Scientist: The binder covers a largely nonpolar helical surface, edged by loops, on a DUF4329 domain-containing protein from Rhodobacterales.

The target sequence is: MRMLGLLLGLLVLVSPVQASDAQVEALAKQLLRELQAKSIKGNREYCGLIGRRPDGSLVSTRVARGQKAQCRYPLPDPRTVVVASFHTHGAFLKRYDNEVPSLFDVLNDMTAQSDGYVSTPGGRFWHIDGETGTIRLLCGPKCLPWDPRYVDGATGFIAGKYTLQELKARQ

The starting minibinder, 80 residues long, is: MKFISKEDMEFLFEFLKELIEKVFPGKEIKATEFQKLAFKNYKETFEKLSEKSKKRFKKLAKKYGPEILFKVLVIIFELE

In silico complex, binder last:
């Protein structure tokens, strides 16, 4: 279907309207919000992919149930282009630094050349830039549903942003 | 598109370390040179590596595809 209402400029090239980065972020946030309770209760990661259909609309894969510290992503619909990954980080543990995306989380998104979104037991919501490897705290702690056992500062100071090099040094 | 497991990613870090130590000792090479060697001539490049490392890498190349593995190795190389 052609988007005639958008032919006044950018869409003269007959391109479908593509969902914005803000719409991808909003979908990732909602998916992760819905997963937090069971991720925390079971101390397991849950993961999935967000894809863009040919008409520009967004769709998520089914959500895979992972393990304590990893999750095997489901295969995307071949008719979609993957634009982001998302996963949860299970339950709060004082001696396990899972309030920040891991170096490996970032390397996987960089390899896939797509963004990632991570929720943490403390209720943080992170963005991973798949192009640069920079991560940014979008909100939290306690922004998403969170583990009542969470203790702020238990693993030390957590910044709102890390470059790939800073994340490597920290981990 | 397959995401690399934590265990396999840990191996790729160790694999790169061995590769630099045994194949490029005391030399600085650019990421573009590394990519060229790793992608086109990796059989010759990997000859000096331990049999354990070569066997594991071949197994991962079958699992993920060699192009994905070399992408990761280049990213790790840039990071180091």

How do they meet?

Colleague: All structures and binding outcomes here are computed predictions, with no assay behind them. The binder's opening loop lies against target Tyr73, Asn108 and Ala112, its first helix covers target Phe104 and Leu107, and its fifth helix runs from target Thr111 to Leu164 and Lys168.

Scientist: What happens on changing binder isoleucine 75 to valine, in the fifth helix?

Colleague: That is expected to reduce affinity, so the starting design stays. Isoleucine rests on target Met110, while the smaller valine touches both Met110 and Leu107. These contacts don't explain the decline.

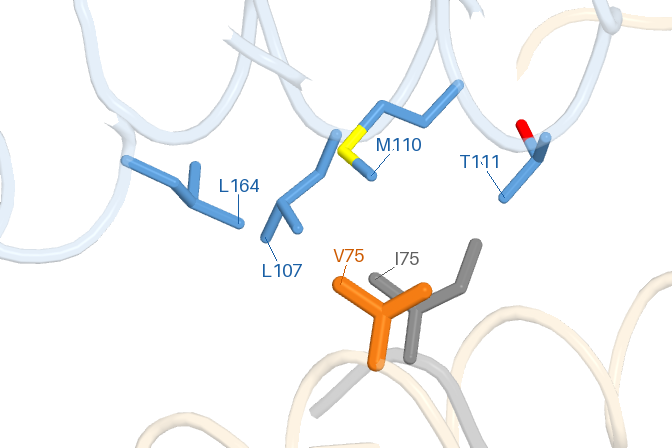
Isoleucine 75 to valine, with the old side chain gray, the new one orange, and target Leu107 and Met110 blue. Throughout, dashed lines are the polar contacts of just the one model drawn; the text follows the consensus of the predictions, so the two can differ.

Scientist: And leucine 79 to phenylalanine, further along that helix?

Colleague: Reduced affinity is expected, and leucine stays. It nestles among target Leu103, Leu164, Gln165 and Lys168, with a backbone hydrogen bond to Gln165. Phenylalanine keeps only Leu164, suggesting that its rigid ring fits poorly.

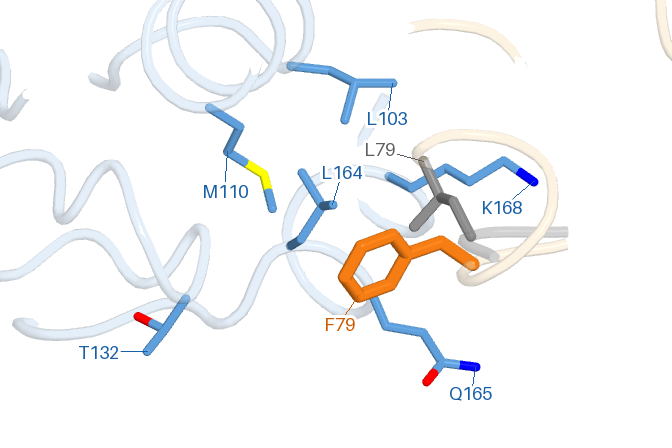
Leucine 79 to phenylalanine, beside target Leu103, Leu164, Gln165 and Lys168.

Scientist: What about phenylalanine 3 to aspartate in the opening loop, with methionine 9 to threonine in the first helix?

Colleague: The pair is expected to reduce affinity sharply and is dropped. Binder Phe3 lay against target Leu49, Tyr73, Ser85, Asn108 and Ala112, and binder Met9 against target Phe104 and Leu107. Now the binder cannot be placed reliably. Lost hydrophobic packing is plausible, but neither mutation can be singled out.

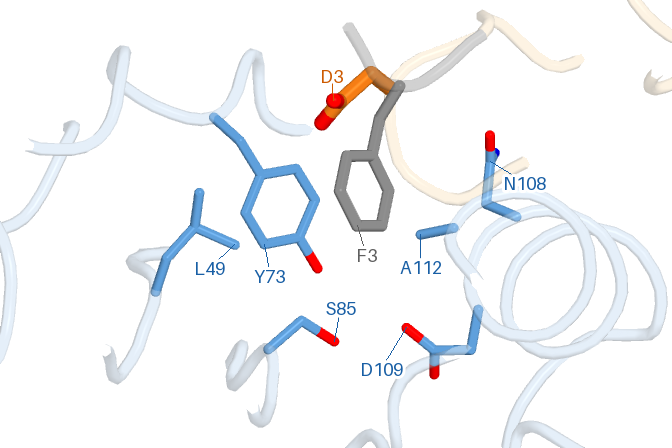
Phenylalanine 3 to aspartate, overlaid on the earlier pose near target Leu49, Tyr73 and Asn108.

Scientist: How does serine 5 to phenylalanine fare, in the same loop?

Colleague: It is expected to enhance affinity, giving the best design so far. Serine only grazed target Gln70, whereas the ring lies on target Arg72, whose flat, charged group suits aromatic partners. Binder Lys6 also gains contact with Gln70, and binder Glu7 forms a salt bridge with Arg72.

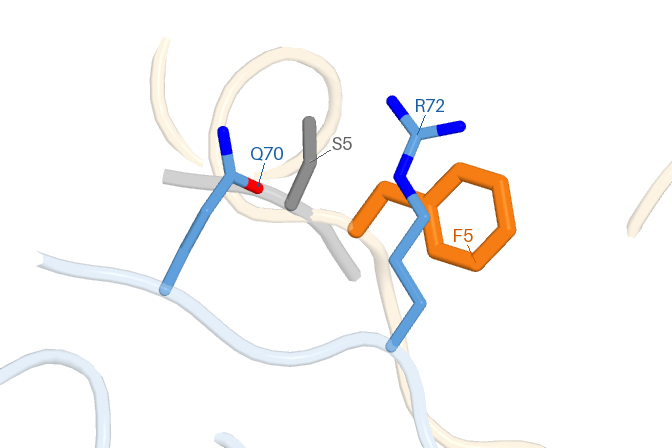
Serine 5 to phenylalanine, with target Gln70 and Arg72.

Scientist: From there, what does glutamate 7 to serine do in the first helix?

Colleague: The prediction is reduced affinity, so glutamate remains. Short, neutral serine loses the salt bridge to target Arg72 and finds no lasting partner, which suggests the charge pairing contributes.

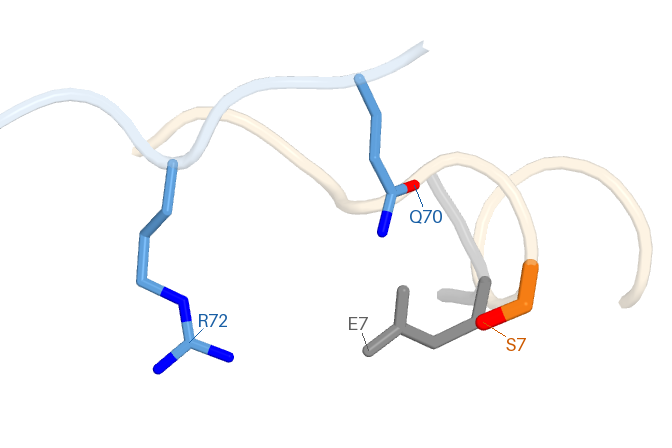
Glutamate 7 to serine, near target Gln70 and Arg72.

Scientist: Suppose phenylalanine 5 to serine comes with methionine 9 to isoleucine?

Colleague: Together they are expected to reduce affinity greatly, and neither is kept. Binder Ile9 still touches target Phe104 and Leu107 and adds Asn108, but binder Ser5 has no stable partner. The Arg72 salt bridge, the Gln70 contact and a backbone hydrogen bond from binder Leu79 to target Lys168 all disappear. Losing the ring probably matters, though isoleucine's share is unknown.

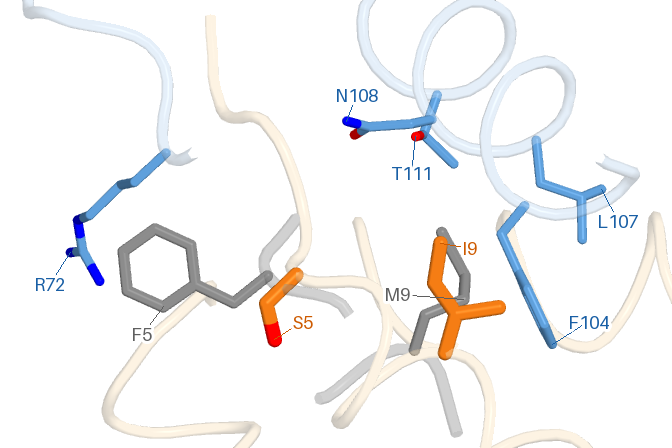
Methionine 9 to isoleucine and phenylalanine 5 to serine, with target Arg72, Phe104 and Leu107.

Scientist: And phenylalanine 3 to aspartate with lysine 71 to glycine, in the fifth helix?

Colleague: A large reduction in affinity is expected, so both are discarded. Binder Asp3 retains only target Tyr73 of the ring's partners, and glycine gives up lysine's packing on target Thr111 and hydrogen bond to Gln113. The Arg72 salt bridge goes too. Glycine may also loosen the helix, but the effects can't be separated.

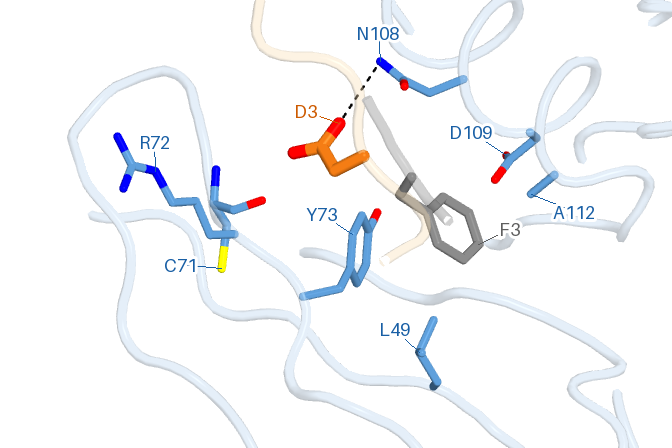
Phenylalanine 3 to aspartate, beside target Leu49, Tyr73 and Asp109.

Scientist: What about methionine 9 to asparagine, alone?

Colleague: This mutation is expected to reduce affinity steeply, so methionine stays. It covered target Phe104 and Leu107, and with asparagine no dependable bound arrangement emerges. A short, polar amide probably suits that oily patch poorly.

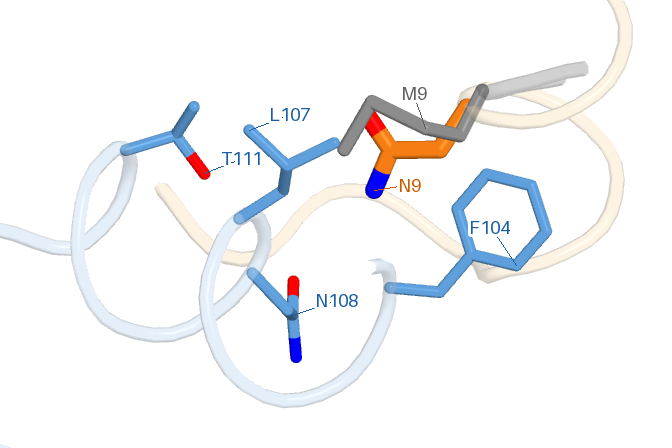
Methionine 9 to asparagine, with target Phe104 and Leu107.

Scientist: How does phenylalanine 5 to leucine compare?

Colleague: Leucine is expected to reduce affinity, and the ring is retained. Both touch target Arg72, but with leucine, binder Glu7 loses its salt bridge. The aromatic face may hold the arginine in place for that pairing.

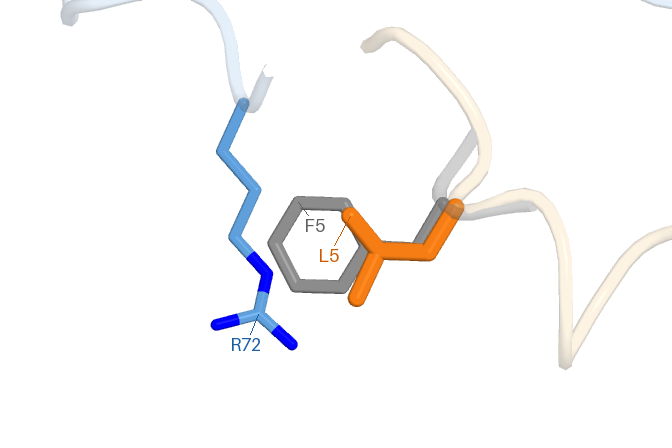
Phenylalanine 5 to leucine, next to target Arg72.

Scientist: What follows from glutamate 7 to tryptophan?

Colleague: Predicted affinity is greatly reduced, so glutamate stays. Tryptophan cannot form the salt bridge to target Arg72, and the binder's placement becomes uncertain. Serine lost the same charge at less cost, so bulk may be an added problem.

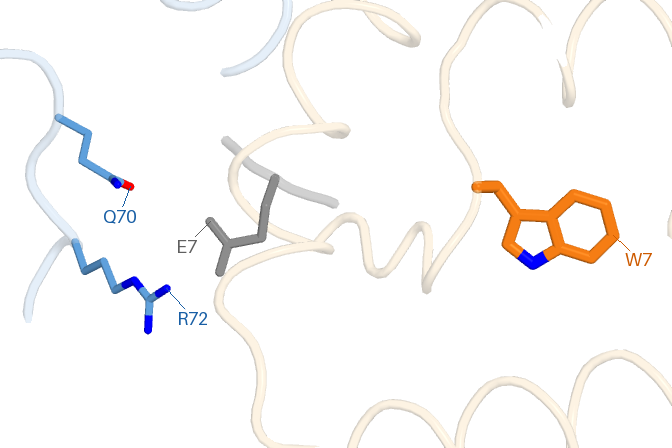
Glutamate 7 to tryptophan, overlaid on the earlier pose near target Gln70 and Arg72.

Scientist: In the opening loop, what about phenylalanine 3 to histidine with isoleucine 4 to leucine?

Colleague: This design is expected to enhance affinity, and both mutations join Phe5 in the best design so far. Histidine gives up target Leu49 and Ser85, keeps Tyr73, Asn108 and Ala112, and hydrogen bonds to Asp109. Binder Leu4 preserves the backbone hydrogen bond to Asn108 but loses contact with target Thr111. A ring that can donate a hydrogen bond may suit this partly polar site, though either mutation could drive the gain.

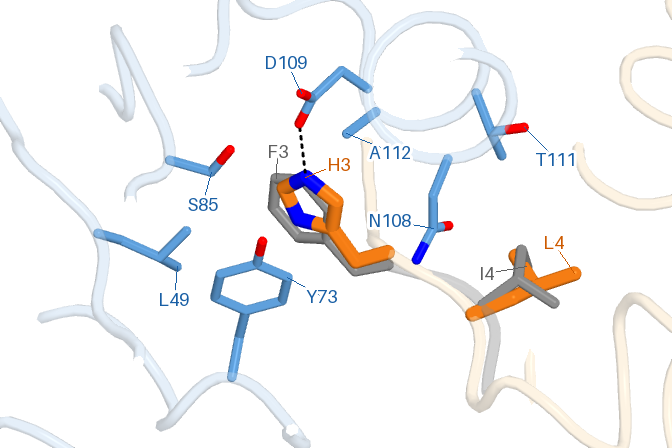
Phenylalanine 3 to histidine and isoleucine 4 to leucine, with target Tyr73, Asn108 and Asp109.

Scientist: And methionine 1 to tryptophan at the binder's tip, with lysine 6 to tyrosine in the first helix?

Colleague: They are expected to reduce affinity and aren't carried forward. Methionine touched target Ala112 and Gln113, while tryptophan spreads over Leu49, Tyr73, Val82, Ser85 and Ala112. Tyrosine keeps target Phe104 but loses lysine's Gln70 contact and hydrogen bond to the Ala69 backbone. The Arg72 salt bridge also breaks. The polar losses may outweigh the added packing, though neither mutation is isolated.

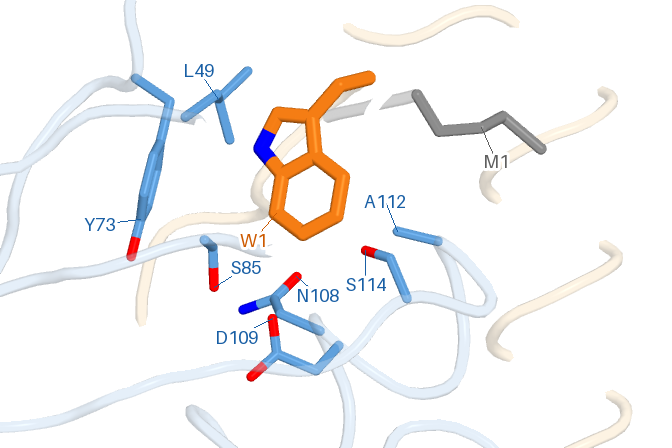
Methionine 1 to tryptophan, with the old binder overlaid on the new pose near target Leu49, Tyr73 and Ser85.

Scientist: In the fifth helix, what does valine 72 to isoleucine do?

Colleague: Expect reduced affinity, so isoleucine is set aside. Valine sits against target Thr111, whereas isoleucine, though larger, only brushes Thr111 and Leu107. The extra bulk may keep the helix from settling.

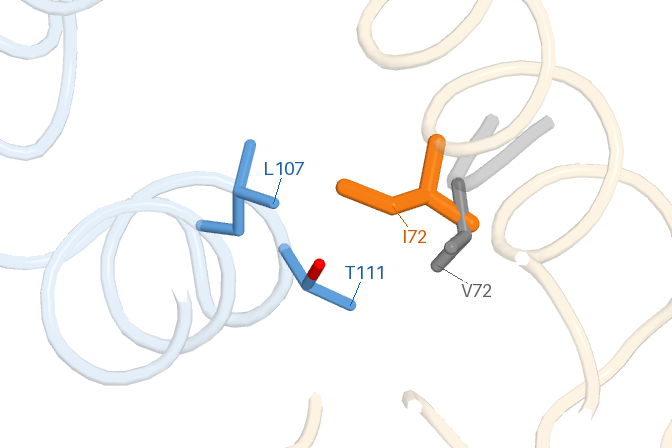
Valine 72 to isoleucine, near target Leu107 and Thr111.

Scientist: And valine 72 to alanine?

Colleague: Alanine is expected to enhance affinity and is kept. It still touches target Thr111, and binder Lys71 and Ile75 now reach that residue too. The smaller side chain may let the helix sit closer, offsetting the loss of binder Met1's contacts with target Ala112 and Gln113 and a hydrogen bond to target Gln165.

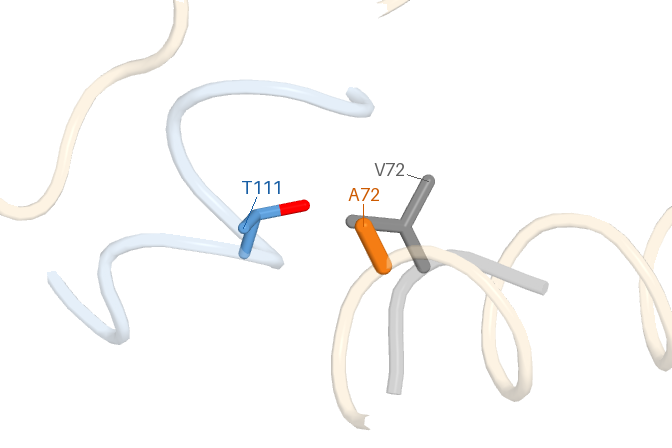
Valine 72 to alanine, beside target Thr111.

Scientist: What about leucine 79 to arginine?

Colleague: That is expected to reduce affinity severely, so leucine remains. It sat among target Leu103, Leu107, Leu164 and Lys168, and the arginine design has no trustworthy docked position. A positive charge is probably unwelcome among leucines and beside a lysine.

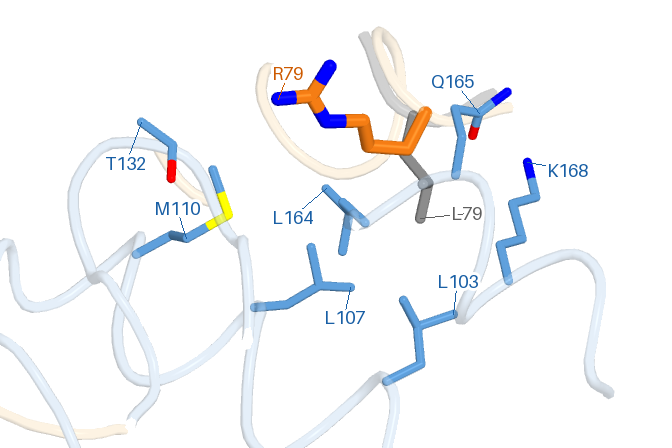
Leucine 79 to arginine, with target Leu103, Leu107, Leu164 and Lys168.

Scientist: Which design is best overall?

Colleague: The one combining phenylalanine 3 to histidine, isoleucine 4 to leucine, serine 5 to phenylalanine and valine 72 to alanine. Together they are expected to enhance affinity greatly over the start, with a confidently predicted interface.

Its sequence is: MKHLFKEDMEFLFEFLKELIEKVFPGKEIKATEFQKLAFKNYKETFEKLSEKSKKRFKKLAKKYGPEILFKALVIIFELE

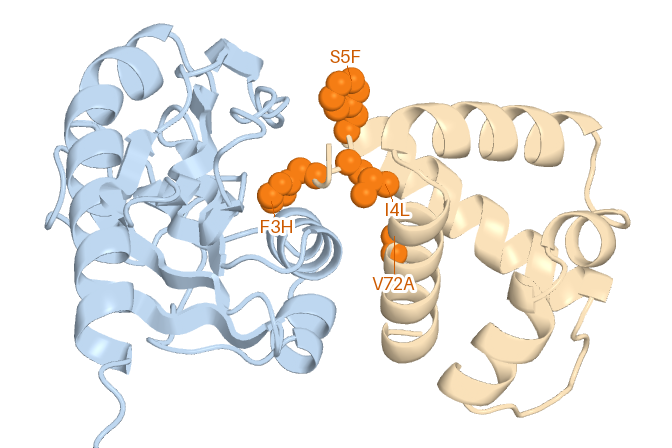
The whole final complex, with the target pale blue, the binder pale orange and the changed side chains as orange spheres.

Scientist: So what does this target want from a binder?

Colleague: The predictions favor an aromatic ring at binder position 5 and glutamate at 7, both engaging target Arg72. They favor histidine at 3, near target Tyr73 and Asp109, together with leucine at 4. The target's hydrophobic patches suit methionine at 9, isoleucine at 75 and leucine at 79, while small alanine at 72 fits against target Thr111. Binder Lys6 and Lys71 also make contacts, though neither is changed alone.

The predictions argue against a short polar residue at 9, arginine or phenylalanine at 79, extra bulk at 72 and losing the Arg72 salt bridge. Aspartate at 3 also looks unfavorable, although it appears only alongside other mutations.